Client: The target is large ribosomal subunit protein uL13, from Archaea.

Target sequence: MVEYAHSKPVDPEEWTVIDAENAVLGRLASVVAKRILKGERIAVINTEKAIITGKKNTIKEEWLQKIQRGDPKKGPFYPRRPDLIFRRVVRGMLPWKTKRGREAFKRLRAYIGTPRWVEEANIEPERVAEADMSRLGHLWYVTLGELSEELGYQMPGGQ

Starting minibinder: DVSSDFALFLLGLYGATGRNPFKFKDKETEKKFKSLMKKFFEEDDEKALEEAIEILKEFLKENQ

Consultant: All structures and binding effects here are computed, not measured, and may be mistaken.

Client: With the starting binder as the reference, does Phe9 to Tyr plus Asp44 to Tyr bind worse?

Consultant: Yes, far worse, by prediction. In the binder's first helix, Tyr9 keeps phenylalanine's contacts with target Leu25, Ile52, Trp63 and Val89, adding a hydrogen bond to Trp63. Loop residue 44 trades salt bridges to target Lys34 and Lys38 for packing and a hydrogen bond, and the binder shifts. Losing those charge pairs may hurt.

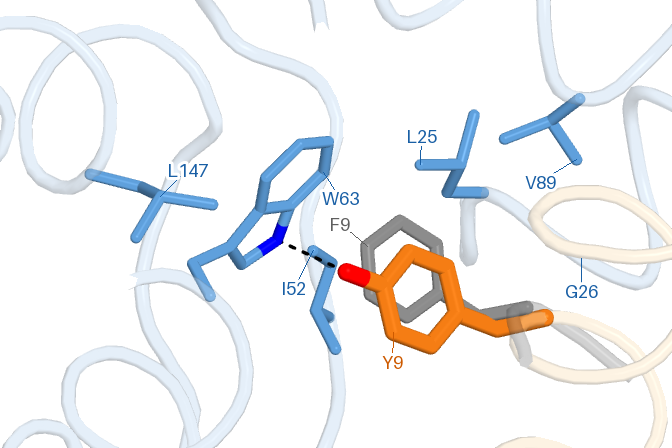
Phe9 to Tyr near target Leu25, Ile52 and Trp63, with the old side chain gray, the new orange and the target blue. These views use one predicted model apiece and draw its polar contacts as dashes; some don't hold up in repeat predictions, and the text doesn't count them.

Client: What's the verdict on Asp5 to Leu with Arg19 to Lys?

Consultant: Very unfavourable, with no reliable pose predicted. First-helix Asp5 pairs with target Arg27, which leucine cannot do. Lysine keeps the positive charge of loop residue Arg19 beside target Arg69, so I suspect position 5 more.

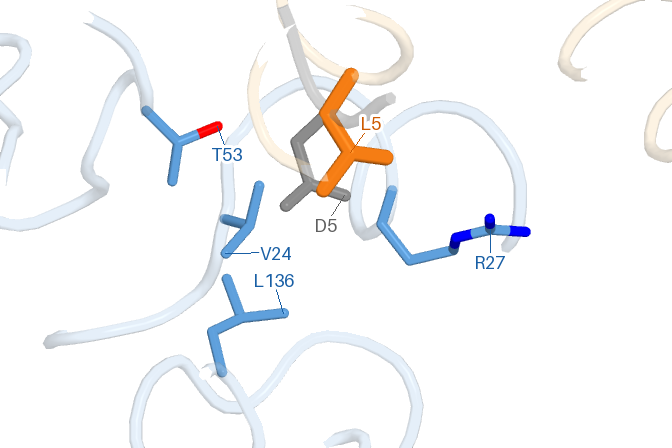
Asp5 to Leu beside target Val24, Arg27 and Thr53.

Client: What do you predict for Phe9 to Arg with Ala16 to Val?

Consultant: Complex formation is predicted to be strongly disfavoured, and the placement is uncertain. Arginine would bury a charge in the hydrophobic patch Phe9 occupies, while valine adds bulk where first-helix Ala16 meets target Arg88. Either could be responsible.

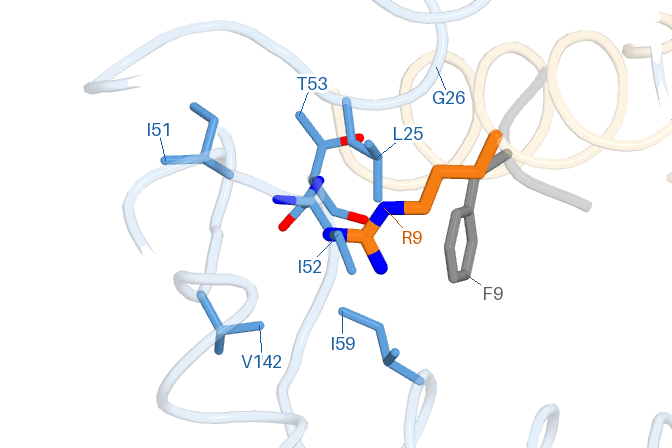
Phe9 to Arg, overlaid on the reference pose, near target Leu25 and Ile52.

Client: Do Phe6 to Trp and Glu50 to His damage the interface?

Consultant: Yes, predicted binding suffers badly. First-helix Trp6 touches target Ile52, Ile59 and Glu62, just as phenylalanine does. In the third helix, His50 loses glutamate's salt bridge to target Arg27, plausibly the larger cost.

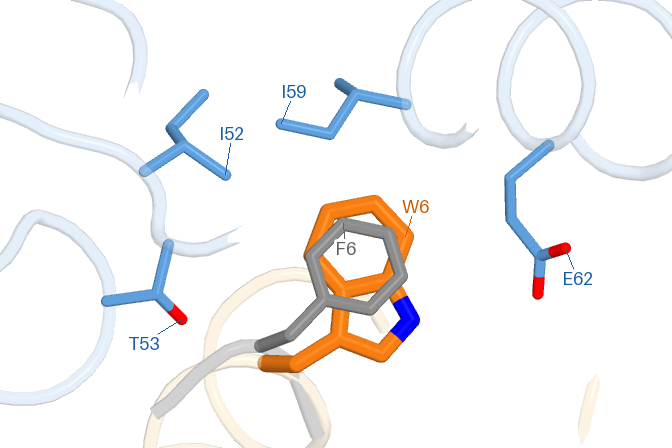
Phe6 to Trp beside target Ile52, Ile59 and Glu62.

Client: How would you describe the impact of Ser4 to Ala with Leu10 to Val?

Consultant: Negative, the predictions suggest. Both lie in the first helix, where residue 4 only grazes target Arg27 either way. The shorter Val10 loses leucine's contact with target Glu62, and binder Phe6 leaves target Ile52, suggesting looser packing.

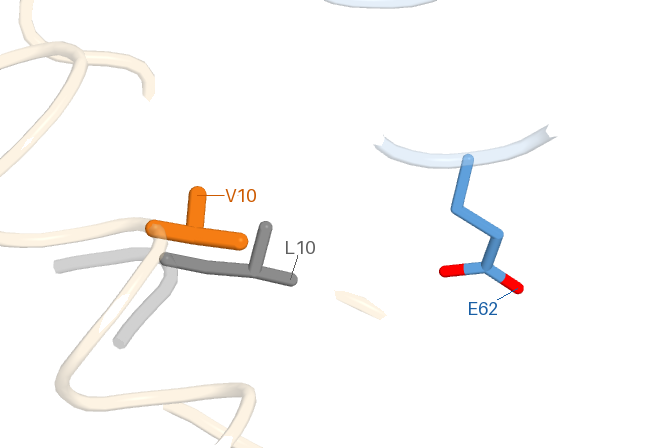
Leu10 to Val beside target Glu62.

Client: Is the design with Ser4 to Arg and Leu10 to Glu a weaker binder?

Consultant: Yes, it is predicted to be much weaker. Arg4 finds no lasting partner. Glu10 pairs with target Lys66 but sits near the like-charged Glu62, which may repel it. The binder moves, and its Tyr14 loses target Lys66 and Ile67.

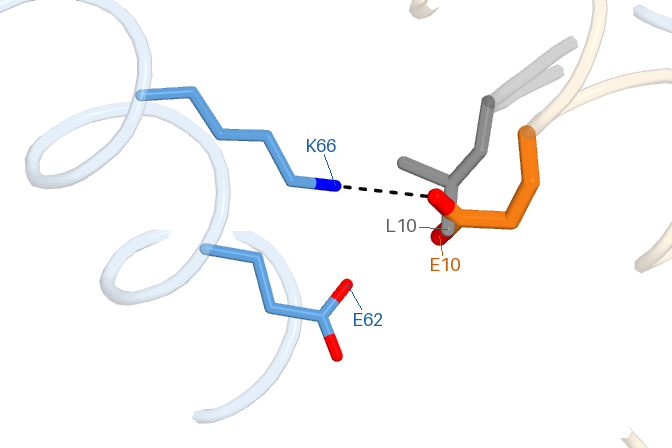
Leu10 to Glu with target Glu62 and Lys66.

Client: Your verdict on Asp5 to Gln with Arg19 to Asp?

Consultant: Unfavourable, with weaker computed binding. Gln5 keeps target Val24 but loses Thr53 and the Arg27 salt bridge. Asp19 might seem a match for target Arg69, yet it makes no stable contact, whereas arginine rests against that residue.

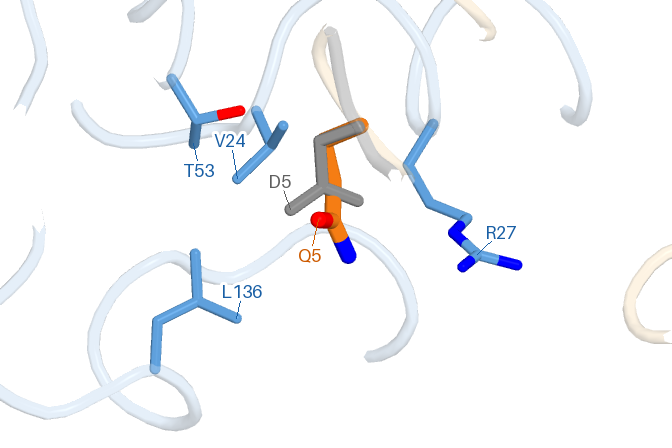
Asp5 to Gln near target Val24, Arg27 and Thr53.

Client: How do Phe9 to Glu and Leu13 to Ile affect complex formation?

Consultant: It is predicted to be heavily disfavoured. Glu9 loses target Trp63 and Val89 and brings a charge against Leu25 and Ile52, probably a costly burial. One helical turn along, Ile13 keeps target Trp63 but exchanges Ile67 and Val89 for Tyr78.

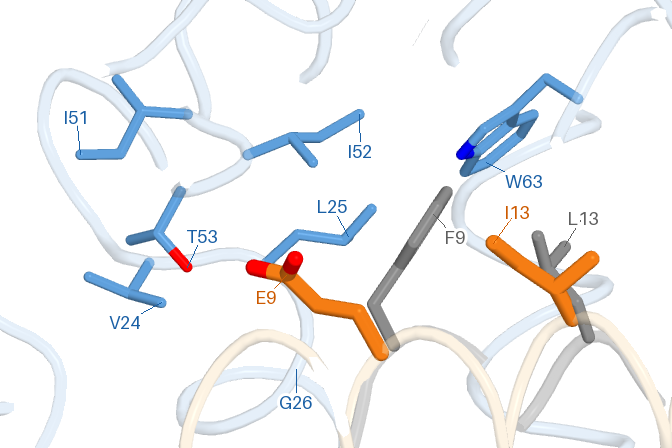
Phe9 to Glu and Leu13 to Ile near target Leu25, Ile52 and Trp63.

Client: Would Leu8 to Arg with Leu13 to Glu harm the interface?

Consultant: Yes, severely, in the prediction, which finds no dependable pose. First-helix Leu8 lies against target Gly26, Arg27 and Met93, and Leu13 against Trp63, Ile67 and Val89. Charges probably suit these largely nonpolar contacts poorly.

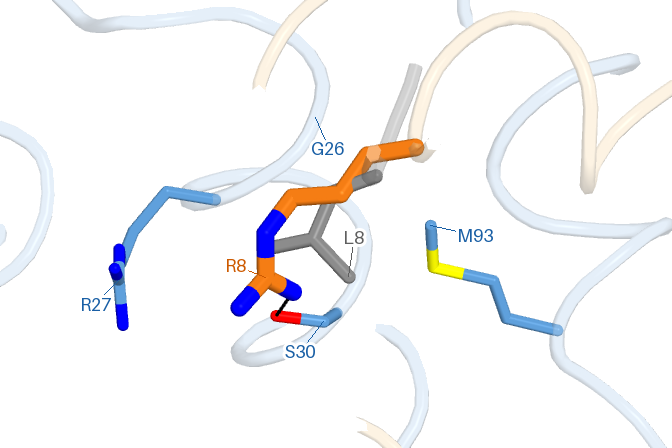
Leu8 to Arg near target Gly26, Arg27 and Met93.

Client: What is the impact of Phe9 to Leu with Leu13 to Ile?

Consultant: Positive, as modelled, so this becomes the reference. Leu9 keeps target Leu25, Ile52 and Val89, though not Trp63. Ile13 touches target Trp63, Ile67 and Tyr78, and binder Ala16 gains a backbone hydrogen bond to target Arg91. Only residue 9 differs from the Glu9 design, supporting a hydrophobic side chain there.

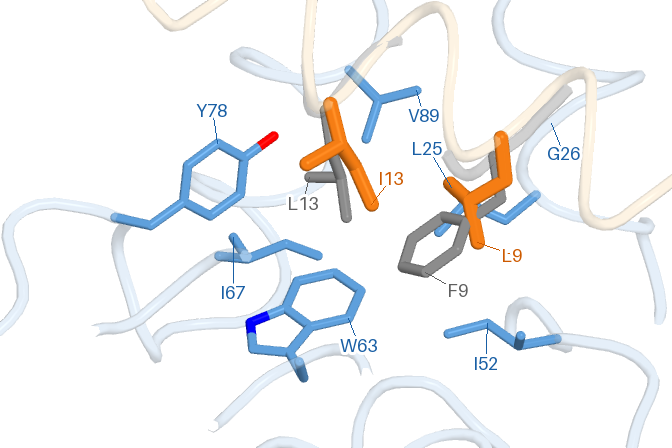
Phe9 to Leu and Leu13 to Ile among target Leu25, Trp63, Tyr78 and Val89.

Client: Does Phe40 to Gln with Glu50 to Asp bind worse than this reference?

Consultant: Yes, predicted binding is far worse, with no convincing pose. Second-helix Phe40 lies against target Ser30 and Lys34, and glutamine offers less nonpolar surface. Asp50 keeps its charge but may be too short to reach target Arg27.

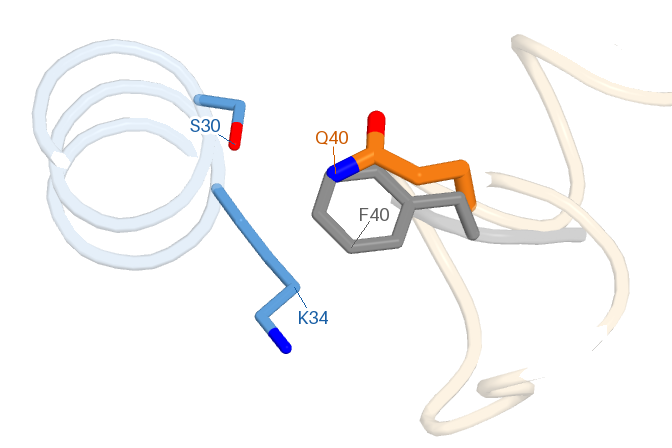
Phe40 to Gln, overlaid on the reference pose, near target Ser30 and Lys34.

Client: What's the verdict on Ala16 to Tyr with Glu46 to Leu?

Consultant: Unfavourable, as modelled binding weakens. Tyr16 gives up target Arg88 and Arg91 for a backbone hydrogen bond with Gly92, perhaps because the ring needs more room. Third-helix Leu46 merely brushes target Lys34, glutamate's salt-bridge partner.

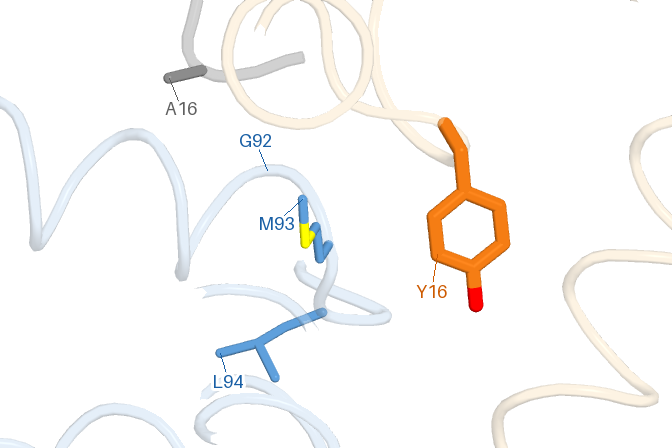
Ala16 to Tyr near target Gly92 and Met93, with the old binder overlaid on the new pose.

Client: What do you expect from Phe40 to Ser with Phe41 to Asp?

Consultant: Complex formation is predicted to be greatly disfavoured. Both second-helix rings go, including Phe41's packing on target Ala33, Lys34, Leu37 and Met93. Ser40 just skims target Pro95 and Asp41 meets Lys97, which apparently cannot repay the lost hydrophobic contact.

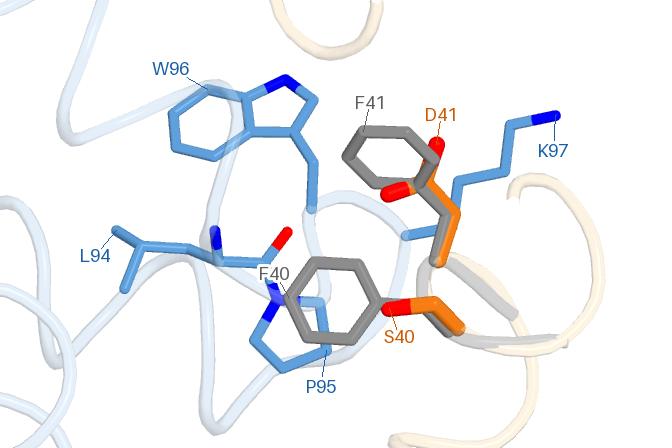
Phe40 to Ser and Phe41 to Asp near target Pro95 and Lys97, with the old binder overlaid on the new pose.

Client: Do Leu11 to Arg and Gly12 to Ala damage the interface?

Consultant: Yes, predicted binding drops sharply and the pose is unresolved. In the first helix, Leu11 grazes target Gly92, and Gly12 lies close to Arg88, Val89, Gly92 and Met93. Even a methyl group may crowd that spot, though the arginine could also be at fault.

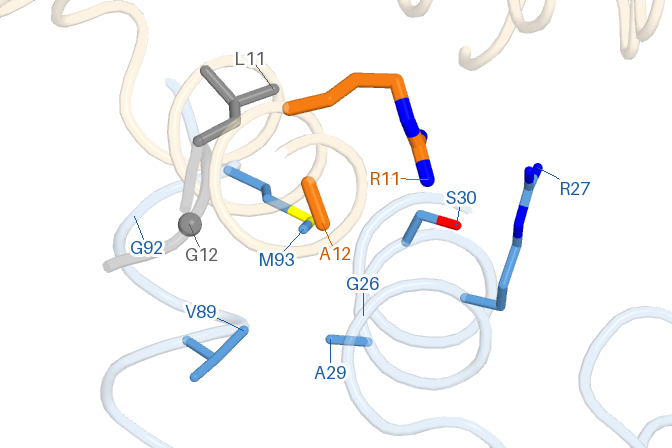
Leu11 to Arg and Gly12 to Ala, overlaid on the reference pose, near target Val89, Gly92 and Met93.

Client: How would you describe Asp5 to Asn with Asp44 to Ser?

Consultant: Strongly negative in the prediction, without a trustworthy pose. Neutral side chains cannot keep Asp5's salt bridge to target Arg27 or Asp44's to Lys34 and Lys38, suggesting that charge matters in at least one place.

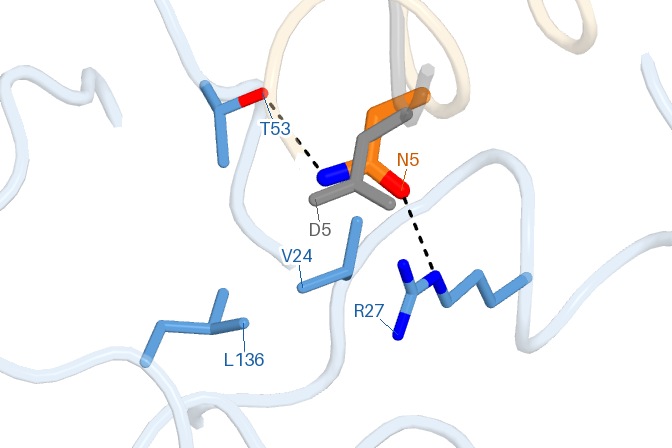
Asp5 to Asn near target Val24 and Arg27.

Client: Is Asn20 to Leu with Glu43 to Lys worse at binding?

Consultant: No, it is predicted to be better, and becomes the reference. Neither original residue holds a stable contact, and loop Leu20 and second-helix Lys43 only brush target Lys66 and Thr98, respectively, which explains little. The binder shifts, however, bringing its Ser4, Leu8 and Pro21 against target Arg27, Ser30 and Lys66, while some other packing is lost.

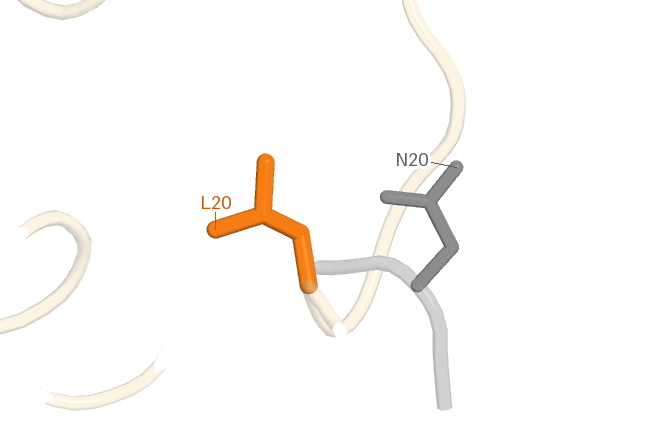
Asn20 to Leu, with the old binder overlaid on the new pose and no target residue close enough to draw.

Client: And the verdict on Phe6 to Gln with Phe41 to Gln?

Consultant: Favourable: predicted binding improves, making this the reference. In the shifted pose, Phe6 hardly touches the target, whereas Gln6 hydrogen-bonds to the backbone of target Thr53 and packs against Trp63. Residue 41 keeps its backbone hydrogen bond with target Lys97, which needs no ring. Gln6 may supply the gain, but neither replacement appears alone.

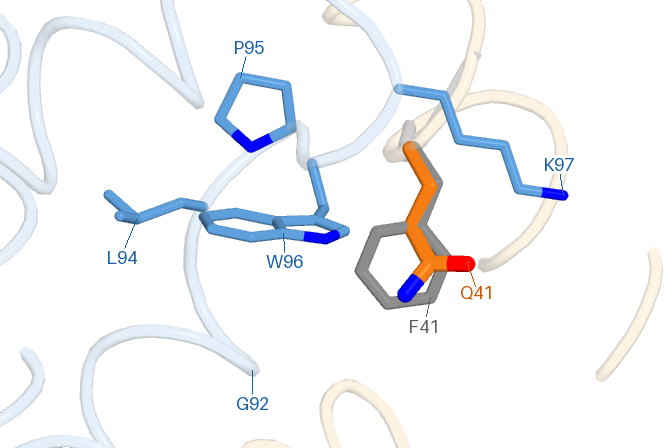
Phe41 to Gln near target Pro95, Trp96 and Lys97.

Client: What do you predict for Gly12 to Leu with Phe40 to Lys?

Consultant: Complex formation is predicted to be strongly disfavoured, with no credible pose. Leucine probably overfills the space by target Val89 and Gly92, and lysine removes a ring that now rests on target Met93, Leu94 and Pro95.

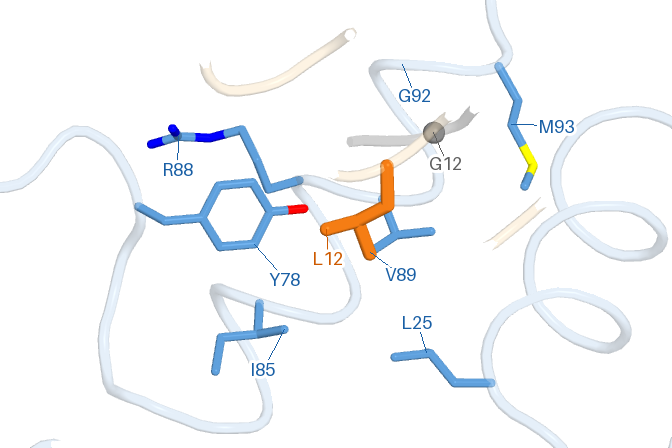
Gly12 to Leu, overlaid on the reference pose, near target Arg88, Val89 and Gly92.

Client: Which design is best overall?

Consultant: The one carrying Gln6, Leu9, Ile13, Leu20, Gln41 and Lys43. It is predicted to bind far better than the start, with a confidently modelled interface.

Final sequence: DVSSDQALLLLGIYGATGRLPFKFKDKETEKKFKSLMKKFQEKDDEKALEEAIEILKEFLKENQ

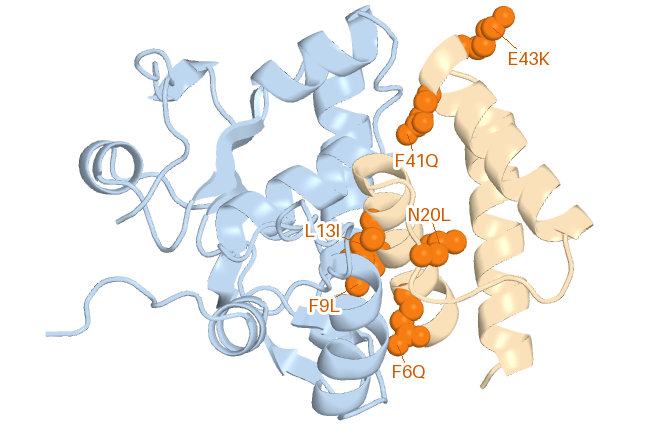
The final complex, with the target pale blue, the binder pale orange and replaced side chains as orange spheres.

Client: What does this target want from a binder?

Consultant: The predictions favour a first helix with hydrophobic Leu8, Leu9, Leu10 and Ile13, covering the target around Leu25, Ile52, Trp63, Ile67 and Val89. They favour glycine at binder position 12, alanine at 16 and a hydrogen-bonding glutamine at 6. Beyond that helix, binder Pro21 packs around target Trp63 and Lys66, and Phe40 covers target Met93 to Pro95.

Acidic residues suit the target's basic rim: in the final model, binder Asp5 pairs with target Arg27 and Arg135, Glu42 with Lys97, and Asp44 with Arg100. Since replacements come in pairs, individual roles remain inferences, but the predictions argue against burying charge at 8, 9 or 13, enlarging 12 or 16, making 40 polar, or neutralising 5 and 44.